Designing a nanobody against a phage head morphogenesis domain

The target is the phage head morphogenesis domain-containing protein of Parvibium lacunae, possibly just one domain of it. Every structure and every conclusion about binding here comes from computational prediction, not measurement.

Target sequence: MINGISQSKAICQPKSMGIGLLDSQSKSIPTFNLFETEPWLLDVAKKAINNFHIPWHCDDALIAETKKEAIRCLAAGVRSKSFLNELVPKVFKTKRDATHGIAKITSCGHEAINLYRLAEIGEKRFVWRYCELLCDFPEHSKLDGKEFSLNKGHKGEFPSSRYGCRCRGSIRMPT

Starting nanobody: DVQLQASGGGSVQAGGSLRLSCVASQNLDSFAHVGWYRQVPGSQRERVALISDSTIAYAGSVEGRFTISRDNAKNSIYLQMNNLKPEDSAVYYCRALFFGSYWGQGTQVTVSS

Predicted structure:
Amino acid sequence: MINGISQSKAICQPKSMGIGLLDSQSKSIPTFNLFETEPWLLDVAKKAINNFHIPWHCDDALIAETKKEAIRCLAAGVRSKSFLNELVPKVFKTKRDATHGIAKITSCGHEAINLYRLAEIGEKRFVWRYCELLCDFPEHSKLDGKEFSLNKGHKGEFPSSRYGCRCRGSIRMPT
Amino acid sequence: DVQLQASGGGSVQAGGSLRLSCVASQNLDSFAHVGWYRQVPGSQRERVALISDSTIAYAGSVEGRFTISRDNAKNSIYLQMNNLKPEDSAVYYCRALFFGSYWGQGTQVTVSS
Repeated sequence: MINGISQSKAICQPKSMGIGLLDSQSKSIPTFNLFETEPWLLDVAKKAINNFHIPWHCDDALIAETKKEAIRCLAAGVRSKSFLNELVPKVFKTKRDATHGIAKITSCGHEAINLYRLAEIGEKRFVWRYCELLCDFPEHSKLDGKEFSLNKGHKGEFPSSRYGCRCRGSIRMPT
Repeated sequence: DVQLQASGGGSVQAGGSLRLSCVASQNLDSFAHVGWYRQVPGSQRERVALISDSTIAYAGSVEGRFTISRDNAKNSIYLQMNNLKPEDSAVYYCRALFFGSYWGQGTQVTVSS
């Protein structure tokens, strides 16, 4: 049984979505519980995160370790704690900024699961949902409400597939 | 884009075995998972088996009887079907899935009483 979860019930809201995850622990996609019944979803997130380009000015070893930490956090439904010491002050000035930096990585994994589930239930297209509060790319506002192919995205880009994007894909609603 | 070619379907009596093969036109490592689906007329395709980097999963109705496997060197996935039952009769499809989804052509499996 692949479907069972309707499209995201979460709405992009100011502070409750400041981390950009829609808080998988509390709401729309309880990813921790999903990995118990659908363990292959973690492999979806891992593949997306491992292919994710992170534009930090640091060595590749730190990038790789950060991806491992992001995957761990996503899988367990927790925030990073002691690992932030590896990023501050090397990459970020504060632990708050480092937390947000990691959240941009886990967002890639969460959205990969979301898009995978749309494709698995038979959708061929998705609707781009721009998250103005959280997305670093204001030009994505022009994509909001538009449909794209799950095979092609928008010029090869998908929601949350670029570091700093916090947009989401949703199901097409019949008109 | 990737192209998938499924084969190995046929007719067998109940209790028999078949082995399905699916050859991809390119490396399957770029997909989050690959799997086998089946469809009887009038129904939606149902997932029979999948394989991902660290997970193999089966539909409850085939667990213990079917085995999925992958040979990355040959860009191939397989479905070994043992102890076949009439309710296993369907068109079987292989699929490669990440965000995009690619389907093989169906191969008919018919199991007679």

Numbering is sequential along each chain, without an antibody scheme, and residues belong to the nanobody unless marked as the target's. The starting design lies across a largely helical surface. CDR2 meets target P39, W40 and D43, CDR1 reaches target V44, K47 and Y116, and CDR3 spreads over target A48, A112, L115 and F158. Framework R47 forms a salt bridge with target E120. Each variant is compared with the parent sequence, the best design so far.

1. What happens with F31Y and D53L? F31 grazes target K47, while D53 makes a salt bridge to it and a backbone hydrogen bond to target D43. Result: a large predicted loss, so the parent stays. The nanobody finds no reliable placement, which leaves the cause open.

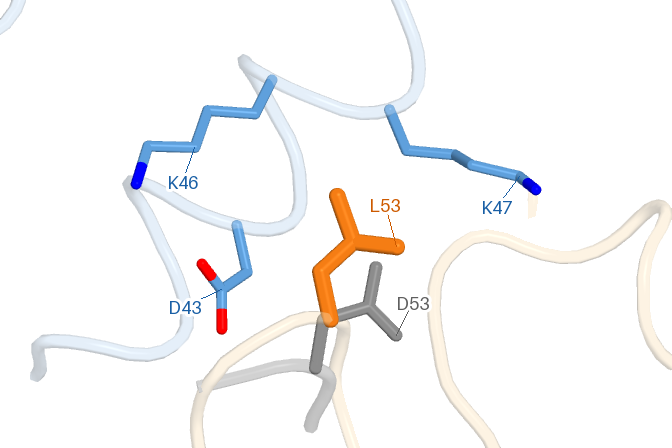
D53L near target D43, K46 and K47, with the old side chain gray, the new one orange and target residues blue. Each close-up shows one of several predicted models, with close polar atoms joined by dashes; the text goes by what most predictions agree on, which may be fewer bonds.

2. How do T55V and L97H fare? T55 touches target P39 and W40 and hydrogen-bonds to target D43; L97 rests against target Y116 and E120. Result: the modelled interaction gets stronger, and this variant becomes the parent. V55 keeps the nonpolar contacts, while H97 bonds to the backbone of target A112 and meets target L115 and Y116. Framework Y37 gains a bond to target Y116. These gains may outweigh the hydrogen bonds lost at 55 and elsewhere in CDR3.

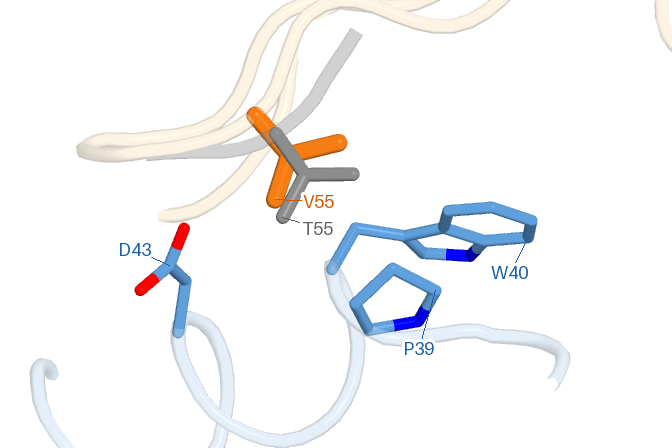
T55V with target P39, W40 and D43.

3. What about F99N with Y102I? F99 sits among target A48, C108, A112, L115, F158 and S161, and Y102 bonds to the backbone of target N151. Result: the pair is expected to reduce affinity sharply and is dropped. N99 retains only target F158, and I102 touches target N151 without bonding. A small amide probably fills this mostly nonpolar pocket poorly.

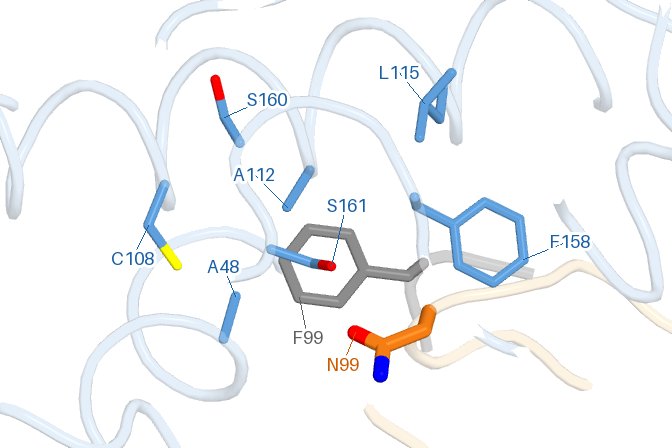
F99N amid target A48, C108, A112, L115 and F158.

4. Where do F98L and G100V lead? F98 lies against target K47, A48 and N51; G100 only brushes target L150, N151 and F158. Result: the modelled interaction gets much weaker, and neither is kept. L98 holds only target K47. V100 meets target N151 and F158, but F99 loses target F158, suggesting that the branched valine crowds the loop.

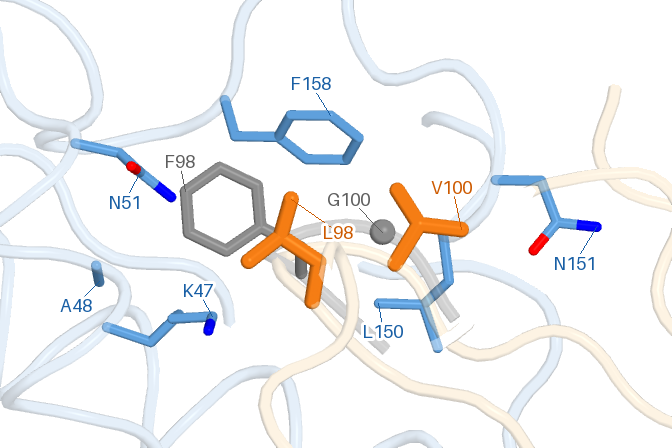
F98L and G100V with target K47, A48, N51, N151 and F158.

5. What follows from F31I and F99P? F31 skims target K47, and F99 fills its pocket beside target F158. Result: predicted binding is severely impaired, so the parent stands. I31 remains peripheral, and P99 hardly reaches target F158. Proline likely leaves the pocket empty and may also distort the loop.

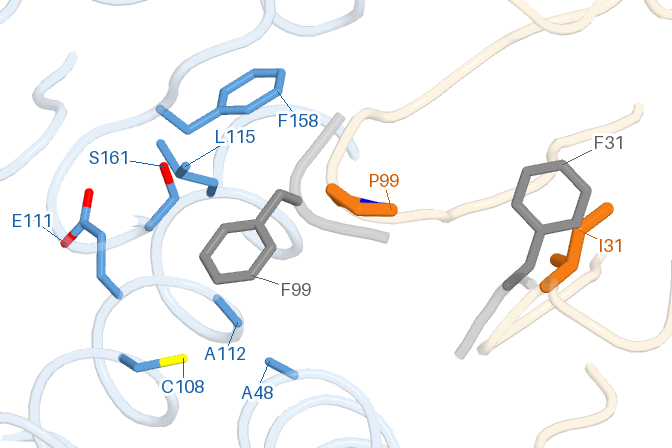
F99P and F31I, with target A48, A112, L115 and F158.

6. How does the design respond to S30G, V55I and G100Y? S30 grazes target K47, V55 touches target P39 and W40, and G100 lies loosely by target N151 and F158. Result: a large predicted loss, and all are discarded. No dependable complex emerges, so contacts cannot explain it.

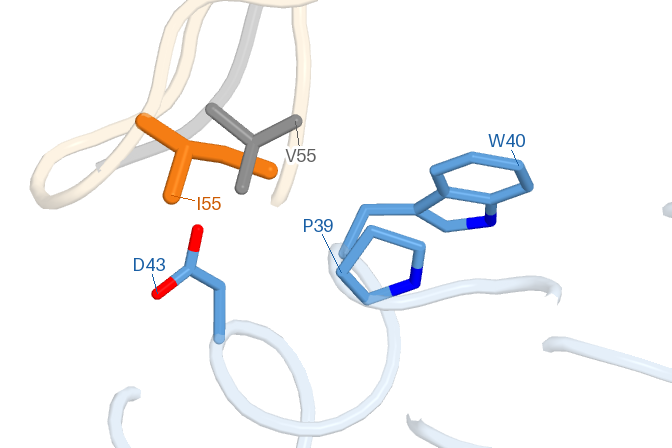
V55I beside target P39, W40 and D43.

7. What do R95I and F98Q do? R95 bonds to the backbone of target Y116 and pairs with target E120; F98 covers target K47, A48 and N51. Result: expected affinity falls steeply, and the parent is retained. I95 has no lasting contact, and Q98 merely skims the helix. Losing either the long charged side chain or the broad ring could be responsible.

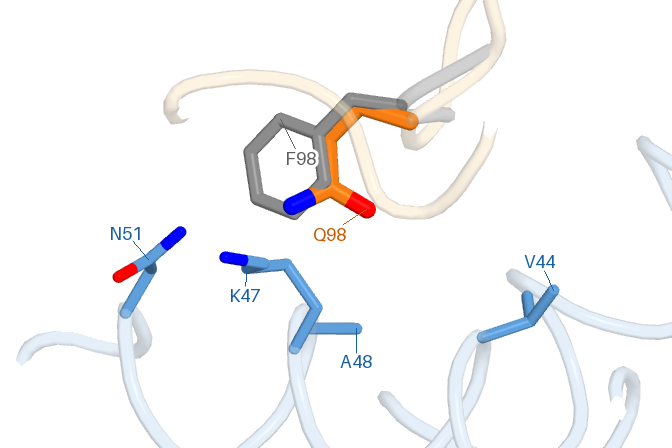
F98Q near target V44, K47, A48 and N51.

8. What if F98L comes with S30Y? F98 again starts against target K47, A48 and N51, with S30 just reaching target K47. Result: predicted binding is essentially unchanged, so the parent stays. L98 holds target K47 and A48, while Y30 makes only glancing contact. Leucine seems tolerable here, which points toward G100V in variant 4, unless Y30 compensates.

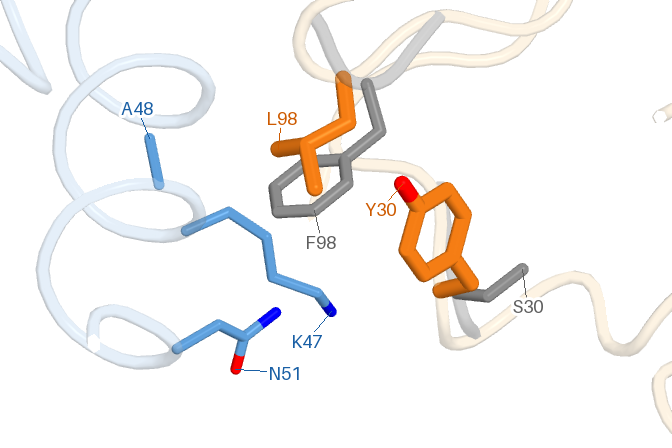
F98L and S30Y with target K47, A48 and N51.

9. How do V55K, F99L and Y102W fare together? V55 touches target P39 and W40, F99 occupies the pocket, and Y102 bonds to target N151. Result: the set is predicted to impair binding greatly and is not kept. The model settles on no trustworthy arrangement, so no single substitution can be blamed.

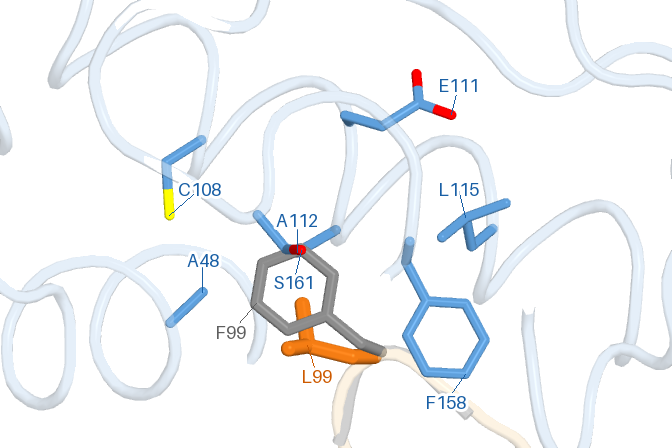
F99L amid target A48, C108, A112, L115 and F158.

10. What comes of A32T, V55Y and F98I? A32 meets target V44 and K47, V55 target P39 and W40, and F98 target K47, A48 and N51. Result: the modelled interaction is far weaker, and the parent remains. T32 keeps only target V44, Y55 adds target D43, and I98 loses steady contact. Y37 also leaves target Y116 and E120, hinting that the whole nanobody shifts.

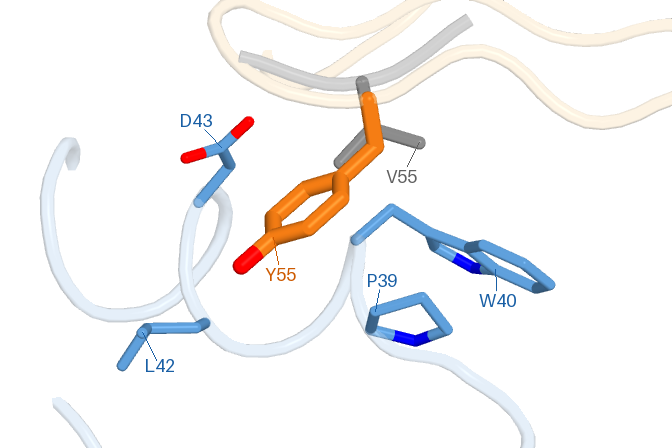
V55Y with target P39, W40, L42 and D43.

11. What about H33V and G100A? H33 touches and hydrogen-bonds to target Y116, while G100 scarcely reaches the target's loops. Result: a predicted gain, making this the new parent. V33 stays against target Y116 without the bond, and A100 settles against target N151 and F158. A methyl group may fill that gap without crowding it. R47 also gains a salt bridge to target E38, while R95 loses its own to target E120.

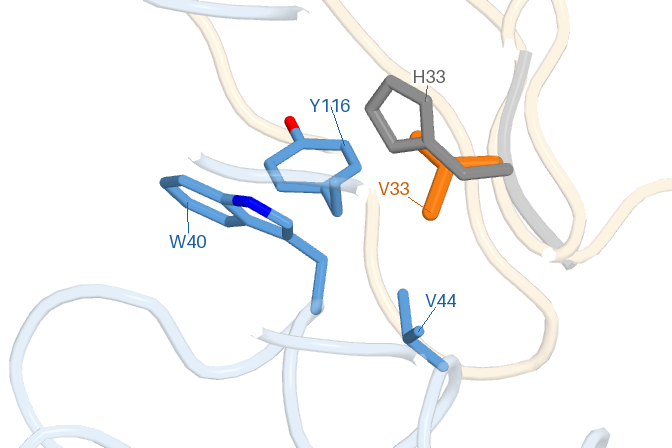
H33V near target W40, V44 and Y116.

12. Where do S30N, V33I and H97Y lead? S30 brushes target K47, V33 touches target Y116, and H97 bonds to target A112 while touching target L115 and Y116. Result: the combination is expected to enhance affinity and becomes the parent. N30 makes no stable contact, but I33 now spans target W40, V44 and Y116. Y97 keeps histidine's contacts and adds a bond to the backbone of target Y116. Better filling at 33 and 97 is the likely reason, though their shares cannot be separated.

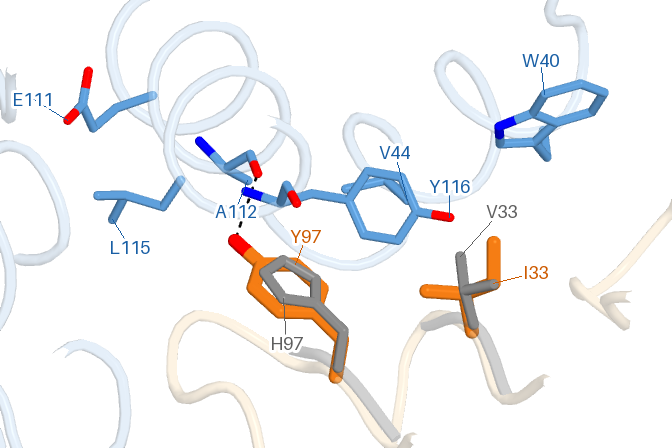
H97Y and V33I with target W40, V44, A112, L115 and Y116.

13. What happens with S52P and D53N? S52 touches target W40, and both residues hydrogen-bond to target D43, D53 through its backbone. Result: the modelled interaction weakens, so both are dropped. The bonds disappear, and V55 loses target P39 and W40. Proline lacks serine's hydroxyl and may reshape CDR2.

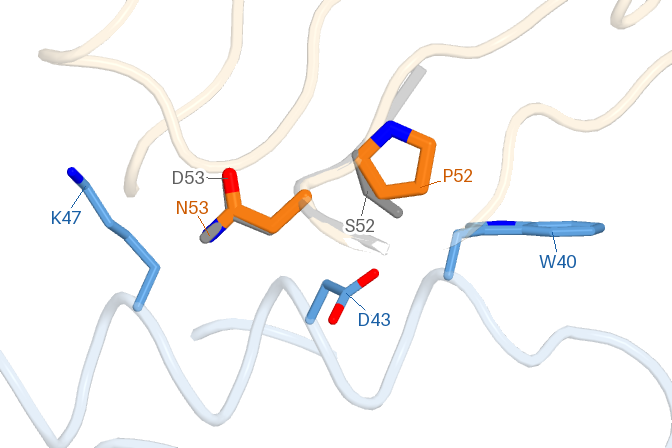
S52P and D53N beside target W40, D43 and K47.

14. How do V55M and A100V compare with the parent? V55 rests against target P39 and W40, and A100 against target N151 and F158. Result: a predicted loss, leaving the parent in place. Both replacements keep those partners, but D53 loses its bond to target D43, and F99 loses target C108 and S161. Extra bulk may displace neighbouring residues.

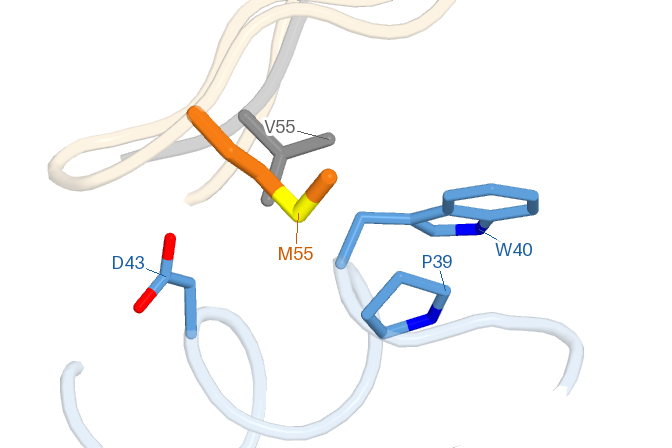
V55M against target P39, W40 and D43.

15. What do S54R and S101T bring? S54 bonds to target D43 through both side chain and backbone; S101 shares a backbone bond with target L150. Result: expected affinity holds about level, and the parent is kept. Both backbone bonds survive. T101 adds contact with target A119, perhaps offsetting R54's lost side-chain bond and its nearness to the likewise positive target K46.

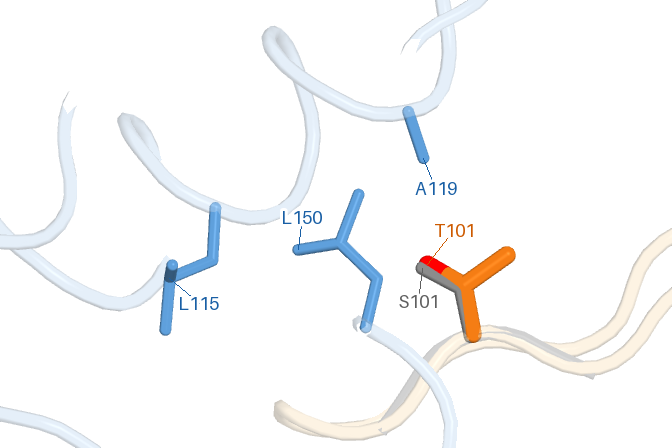
S101T with target L115, A119 and L150.

16. What follows from F31Y, I33N and A100L? F31 grazes target K47, I33 spans target W40, V44 and Y116, and A100 meets target N151 and F158. Result: these are predicted to impair binding badly and are set aside. Y31 stays marginal, and N33 bonds to target Y116 but gives up target W40 and V44. L100 keeps its partners, while Y97 and F98 lose contacts. Lost nonpolar coverage and crowding are both plausible causes.

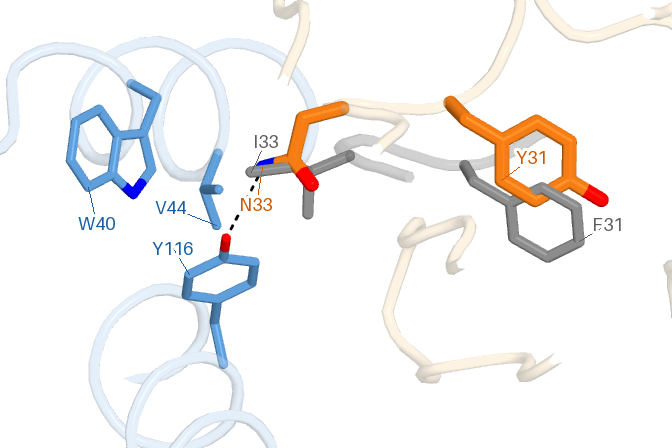
I33N and F31Y, with target W40, V44 and Y116.

17. What about Y97Q and F99Y? Y97 bonds to the backbones of target A112 and Y116, and F99 fills its pocket. Result: expected affinity drops, so the parent stands. Q97 bonds instead to the backbone of target L115, and Y99 loses target C108 and L115. Glutamine probably covers less of the helix, and the added hydroxyl at 99 may suit the pocket poorly.

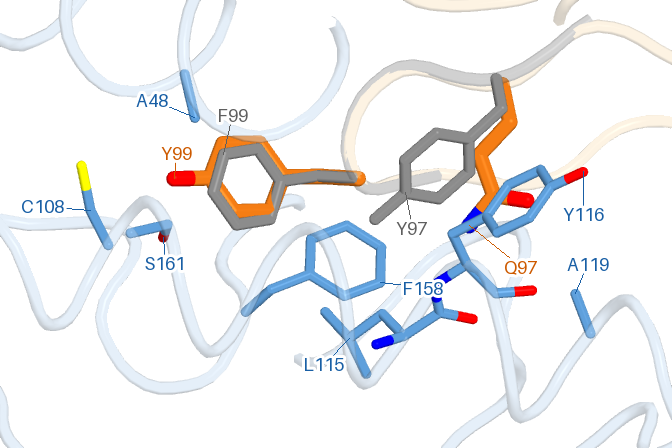
F99Y and Y97Q with target A48, C108, L115, Y116 and F158.

The best design is variant 12, carrying S30N, H33I, T55V, L97Y and G100A. Its interface is confidently modelled, and it is predicted to bind far better than the start.

Final sequence: DVQLQASGGGSVQAGGSLRLSCVASQNLDNFAIVGWYRQVPGSQRERVALISDSVIAYAGSVEGRFTISRDNAKNSIYLQMNNLKPEDSAVYYCRAYFFASYWGQGTQVTVSS

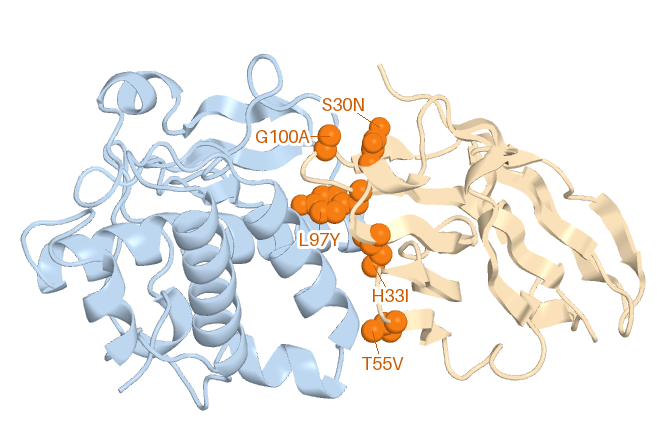
The final complex, with the target pale blue, the nanobody pale orange and side chains that differ from the start as orange spheres.

What does this target want? The predictions favor nonpolar coverage anchored by hydrogen bonds: isoleucine at 33 across target W40, V44 and Y116, a compact valine at 55 against target P39 and W40, and tyrosine at 97 along the helix bearing target A112 and Y116. They favor phenylalanine in the pocket at 99, phenylalanine or perhaps leucine at 98, and alanine at 100. Polar support comes from S52 through S54 around target D43, and from Y37, R47 and R95 near target Y116 and E120.

Most substitutions were tested only in combination, so individual verdicts are tentative. Still, the predictions argue against replacing F99, putting anything larger than alanine at 100, enlarging V55, placing amides at 33, 97 or 98, or disrupting CDR2's bonds to target D43.